User: The target is an ACT domain-containing protein from Nitrososphaerota.

Target sequence: MARHVFTTLVEDSLEAIIKVLLTTRQAQARLISAEVSDPGIENVKLLTMSVSIKPEKAEWLKRKLSNLPTVLEANYIEVGTGLKERTIM

Starting nanobody, numbered sequentially: QVKLQQSGGGLVQPGGSLRLSCAASESVPNIKQMGWYRQAPGNQRELVATILDDGRTFYADSVKGRFTISRDNAKNTVYLQMNNLEPGDTAVYYCNLRVRVDDVDTENYWGQGTQVTVSS

Structure prediction before any mutation:
Amino acid sequence: MARHVFTTLVEDSLEAIIKVLLTTRQAQARLISAEVSDPGIENVKLLTMSVSIKPEKAEWLKRKLSNLPTVLEANYIEVGTGLKERTIM
Amino acid sequence: QVKLQQSGGGLVQPGGSLRLSCAASESVPNIKQMGWYRQAPGNQRELVATILDDGRTFYADSVKGRFTISRDNAKNTVYLQMNNLEPGDTAVYYCNLRVRVDDVDTENYWGQGTQVTVSS
Repeated sequence: MARHVFTTLVEDSLEAIIKVLLTTRQAQARLISAEVSDPGIENVKLLTMSVSIKPEKAEWLKRKLSNLPTVLEANYIEVGTGLKERTIM
Repeated sequence: QVKLQQSGGGLVQPGGSLRLSCAASESVPNIKQMGWYRQAPGNQRELVATILDDGRTFYADSVKGRFTISRDNAKNTVYLQMNNLEPGDTAVYYCNLRVRVDDVDTENYWGQGTQVTVSS
């Protein structure tokens, strides 16, 4: 189990956000915190989740989230590796 | 194999227009979404516009009302019409195609990039 921060661009609907959280639970991730914010894209929300997850499941969760019809983009970083991400999207 | 070929970039004056095109080399089944990203020097690549397989579109606030994404399924092509261009729109523009490979995974295909320069 290691801390990961997932960032998800998701359609601005409660149903879509709930589906992201349910999918996160399917990865057997323990939710530490979640924040919904404005990513500067109309009708889209940025969902930032801090989770405790097995490192080998993080890529699976990213791919699963990215496949959801209501998710435009999903990424993650592992926290505590000593690196802050230089993100190329 | 699928290749994405971009065209339509260039140098334009502020207030001008450009139309970007991105053509897939063949018909691609199971497309989830097609989109346009841009990257200016020293910045992260950012989503500009995307169109989903059901036809819904999403735009960055900075381009809403000026840019229009569209697709022609018969030609396997996505377009970005860029009107009222500003110096802040100067970037390399990349098209992206996201394809469902199975129940869990998607794959991304990227175009080669095209430079758009808005300068007086």

Advisor: All structures and outcomes here are predictions from a structural model, plausible but untested by experiment.

User: What does Q33L/R56I/V104Y do, with an edit in each CDR?

Advisor: Predicted affinity falls sharply. Leu33 cannot make Gln33's hydrogen bond to the target's Leu72 backbone, and Ile56 gives up Arg56's salt bridge with target Glu11. Val104 rests against target Trp60 and Lys64, whereas Tyr104 keeps only Lys64. The lost polar contacts may matter, but the edits' effects cannot be separated.

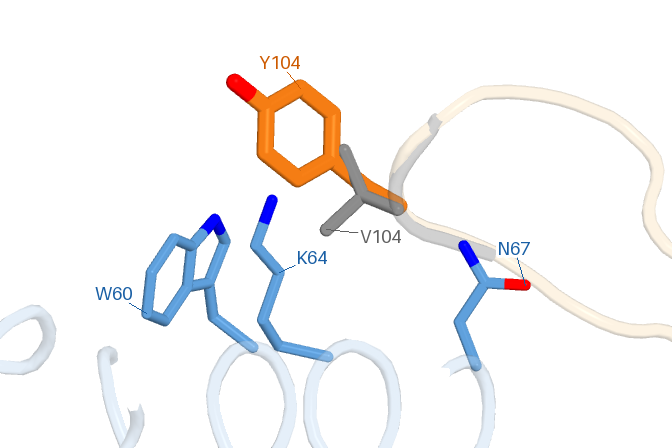
V104Y near target Trp60, Lys64 and Asn67, with the old side chain gray, the new one orange and target residues blue. In every panel, a dashed line is a polar contact in that particular model; the discussion ignores those that don't recur across predictions.

User: What about K32I/R100Y/D102S, in CDR1 and CDR3?

Advisor: This mutant underperforms badly in silico, with no reliable placement on the target. In the starting design, all three positions contact target Asn67, and Lys32 also hydrogen-bonds to the backbone of Leu68 and Val71. Disturbing that patch from several sides may be too much.

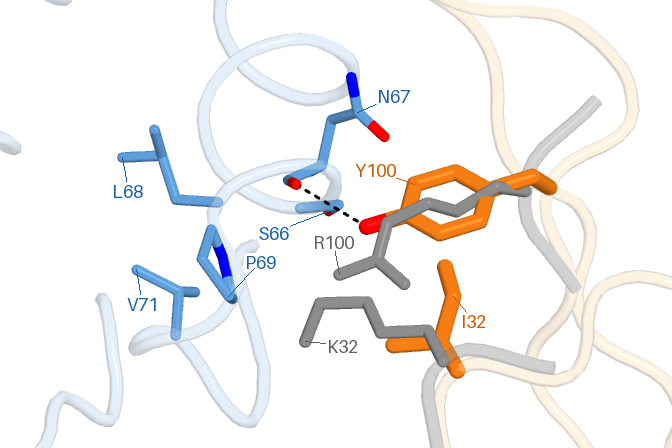
K32I and R100Y beside target Ser66, Asn67, Leu68, Pro69 and Val71.

User: And Q33N alone?

Advisor: Predicted affinity is essentially unchanged, so Gln33 stays. The shorter amide loses the hydrogen bond to the target's Leu72 backbone, which suggests that bond is dispensable here.

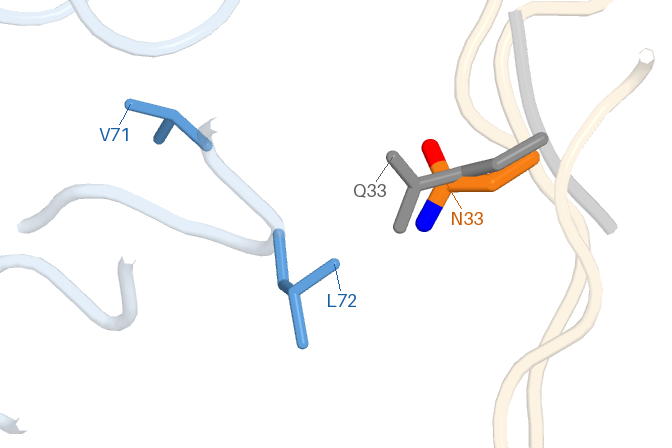
Q33N next to target Val71 and Leu72.

User: How does K32L fare?

Advisor: The predicted effect is negative. Leucine still lies against target Asn67 but cannot donate hydrogen bonds to the Leu68 and Val71 backbone. Lysine's amine probably suits the carbonyls exposed where the target's helix turns into a loop.

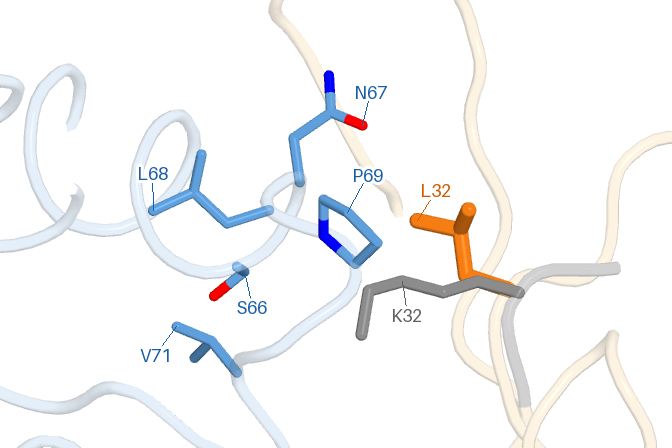
K32L among target Ser66, Asn67, Leu68, Pro69 and Val71.

User: What happens with R100K in CDR3?

Advisor: The predicted effect is neutral, and the edit is not kept. Lysine retains the charge but loses arginine's hydrogen bond to target Asn67, apparently at little cost.

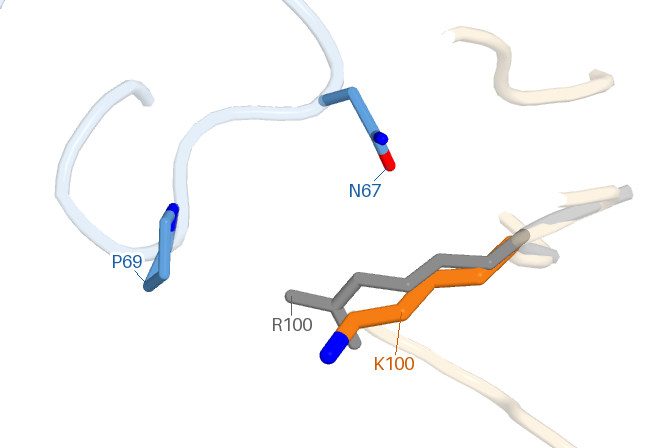
R100K near target Asn67 and Pro69.

User: And K32H?

Advisor: Predicted affinity is lower. Histidine touches target Asn67 and hydrogen-bonds to the Ser66 and Leu68 backbone, but misses Val71. Hydrogen bonding alone thus seems insufficient, and lysine's reach or positive charge may be what counts.

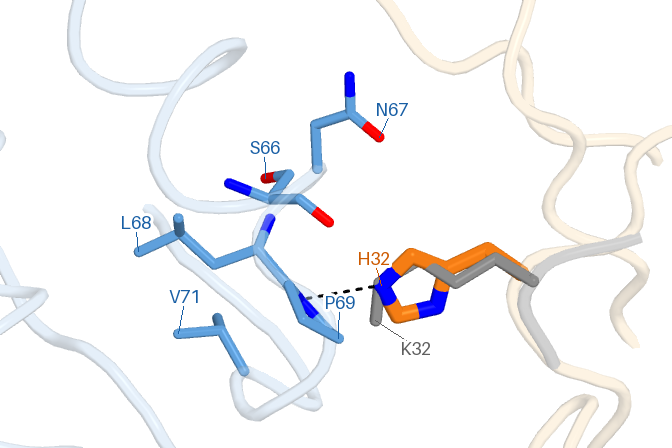
K32H with target Ser66, Asn67, Leu68, Pro69 and Val71.

User: What does R56P do in CDR2?

Advisor: It underperforms the starting design in silico. Arginine pairs with Glu11 on a target strand, while proline makes no lasting contact. Losing the salt bridge is the likely cause, though proline may also constrain the loop.

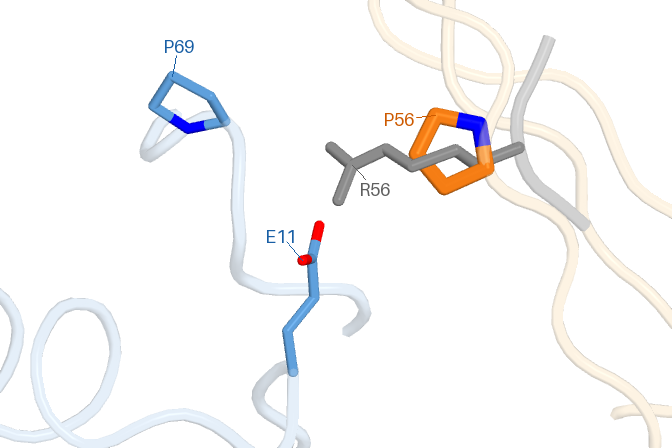
R56P near target Glu11 and Pro69.

User: How about L52F, also in CDR2?

Advisor: Predicted affinity rises, making this the best design so far. Leu52 only grazes target Glu11, Pro69 and Leu72, whereas the larger ring settles against Leu72, probably covering more of its hydrophobic surface. The binder's Lys32 and Arg56 also gain hydrogen bonds to the target backbone, at Ser66 and Pro69 respectively.

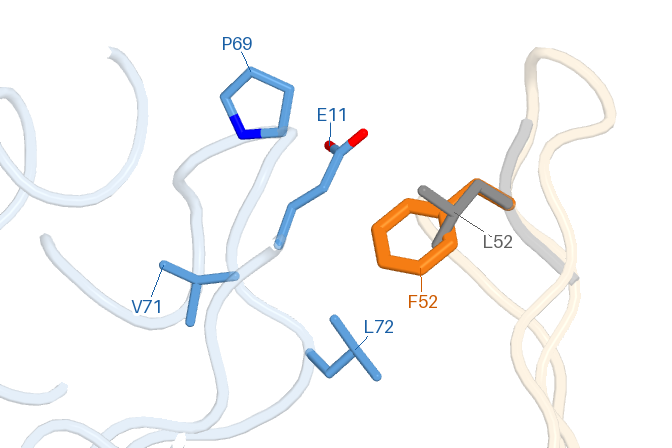
L52F beside target Glu11, Pro69, Val71 and Leu72.

User: What does Q33N/R98Y/V104M do on top of that?

Advisor: It outperforms the L52F design in silico, and all three edits carry forward. Asn33 now keeps the hydrogen bond to the target's Leu72 backbone. In CDR3, Tyr98 trades arginine's Leu72 hydrogen bond and Glu73 salt bridge for packing against target Ser66 and Glu73. Met104 touches target Lys64 as valine does, and adds a hydrogen bond through its own backbone. A snugger CDR3 fit is plausible, but no single edit can be credited.

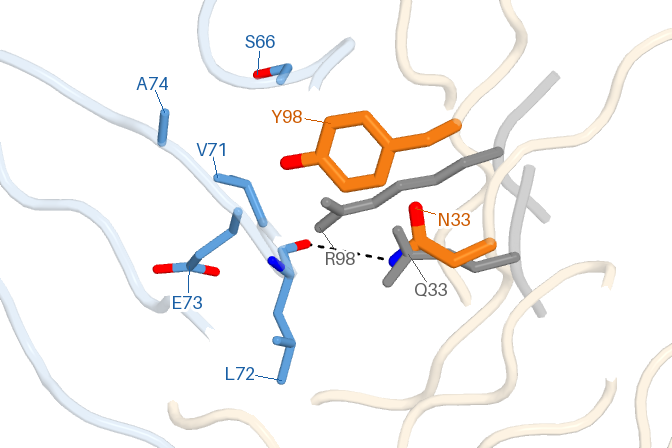
R98Y and Q33N with target Ser66, Val71, Leu72, Glu73 and Ala74.

User: And N108E, further along CDR3?

Advisor: The predicted effect is positive, and this becomes the best design so far. Asn108 has no stable partner, but glutamate forms a salt bridge with target Lys62. An acid probably suits this helix, which also carries Arg63 and Lys64. The binder's Thr106 gains a hydrogen bond to the Arg63 backbone too.

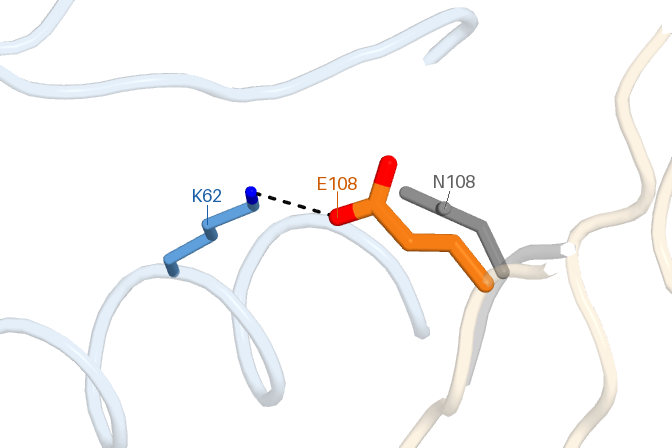
N108E and target Lys62.

User: What does R56I do by itself?

Advisor: Predicted affinity is far lower than for the best design so far. Isoleucine loses both the salt bridge with target Glu11 and the hydrogen bond to the Pro69 backbone. Together with R56P, this points to a need for a long, positive side chain here.

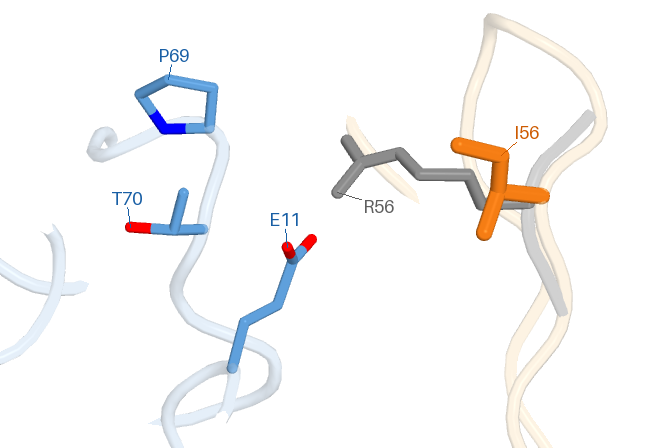
R56I near target Glu11, Pro69 and Thr70.

User: How does K32I/Y59L/D105Y fare?

Advisor: The predicted effect is strongly negative, and no dependable complex emerges. The edits remove Lys32's hydrogen bonding to the target backbone and Asp105's salt bridge with target Arg63, while Tyr59 only skims target Ile41 and Glu42 to begin with. The charged residues are the likelier losses, though neither is isolated here.

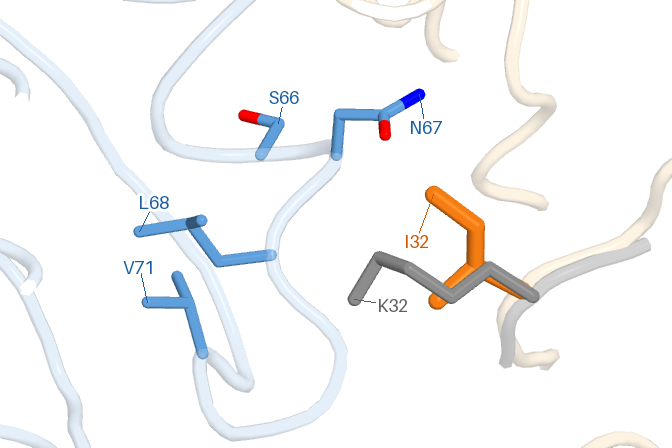
K32I, with the mutant laid onto the earlier design's pose, near target Ser66, Asn67, Leu68 and Val71.

User: What about N33R/M104V/T106S?

Advisor: Predicted affinity falls. Arg33 preserves the hydrogen bond to the target's Leu72 backbone, and Val104 meets target Trp60 and Lys64, where Met104 by now makes only glancing contact. Ser106, however, hardly reaches the target, while Thr106 nestles against Ser66 and Asn67 and hydrogen-bonds to Arg63 and Asn67. Threonine's methyl may hold that arrangement in place, but the other edits could contribute.

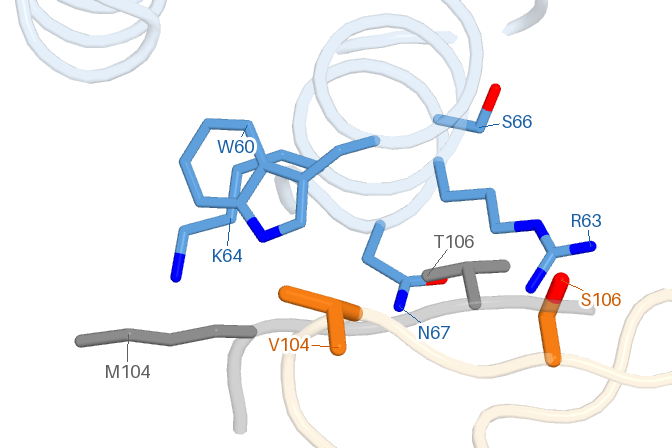
M104V and T106S along target Trp60, Arg63, Lys64, Ser66 and Asn67.

User: And T50V/R56S/F58I, all in CDR2?

Advisor: Predicted affinity drops steeply, and the model cannot place the mutant with confidence. Before the edits, Thr50 touches target Leu72, and Phe58 covers Glu11, Val44 and Leu72. Losing that ring may hurt, but removing Arg56 could be enough to explain the drop.

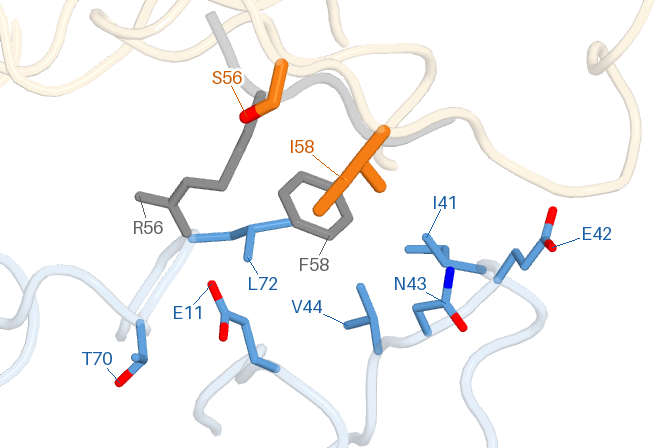
F58I and R56S by target Glu11, Ile41, Glu42, Asn43, Val44, Thr70 and Leu72.

User: What happens with N33W/R56F/M104N?

Advisor: It underperforms by a wide margin in silico, and its position on the target is uncertain. Phe56 cannot form a salt bridge with target Glu11, and bulky Trp33 may crowd the spot where Asn33 meets target Leu72. Met104 has little contact to lose. The result fits the other Arg56 replacements, without isolating a cause.

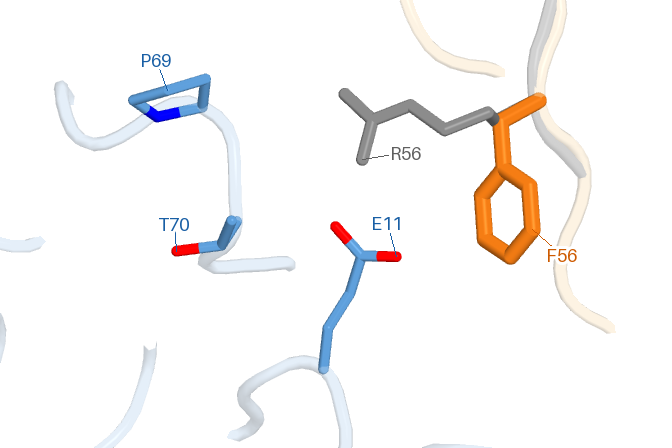
R56F, with the mutant laid onto the earlier design's pose, near target Glu11, Pro69 and Thr70.

User: How about R100P?

Advisor: Predicted affinity holds about level, and Arg100 stays. Arginine leans on target Asn67, which proline only brushes. As with R100K, this side chain seems to contribute little.

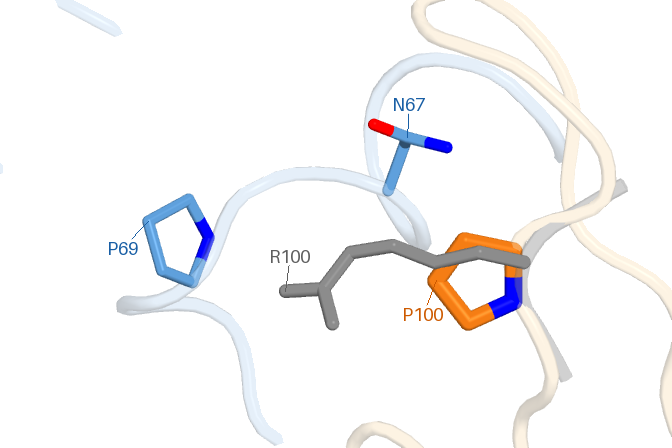
R100P beside target Asn67 and Pro69.

User: Which design is best overall?

Advisor: The one carrying Q33N/L52F/R98Y/V104M/N108E. Its predicted affinity is far higher than the starting design's, and its interface is modelled with confidence.

Final sequence: QVKLQQSGGGLVQPGGSLRLSCAASESVPNIKNMGWYRQAPGNQRELVATIFDDGRTFYADSVKGRFTISRDNAKNTVYLQMNNLEPGDTAVYYCNLYVRVDDMDTEEYWGQGTQVTVSS

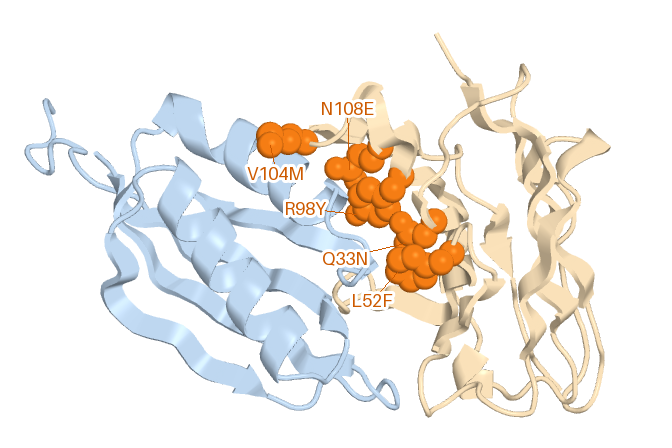
The final complex, with the target pale blue, the binder pale orange and side chains that differ from the start as orange spheres.

User: What does this target want from a binder?

Advisor: The predictions favor long, positive side chains at two binder positions: Lys32 for the target backbone between Ser66 and Val71, and Arg56 for Glu11 and the Pro69 backbone. They also favor an aromatic Phe52 against the hydrophobic Leu72, and an acidic Glu108 opposite Lys62.

Phe58 over Val44 and Leu72, Tyr98 against Ser66 and Glu73, Asp105 opposite Arg63, and Thr106 at Asn67 look worth keeping, though each is changed only alongside other edits. Framework residues extend the modelled interface, with Tyr37 meeting target Glu73 and the binder's Lys64 pairing with target Glu42.

Position 100 appears tolerant, and position 33 accepts either glutamine or asparagine. The predictions argue most clearly against uncharged replacements at 32 and 56, since every mutant carrying one underperforms in silico.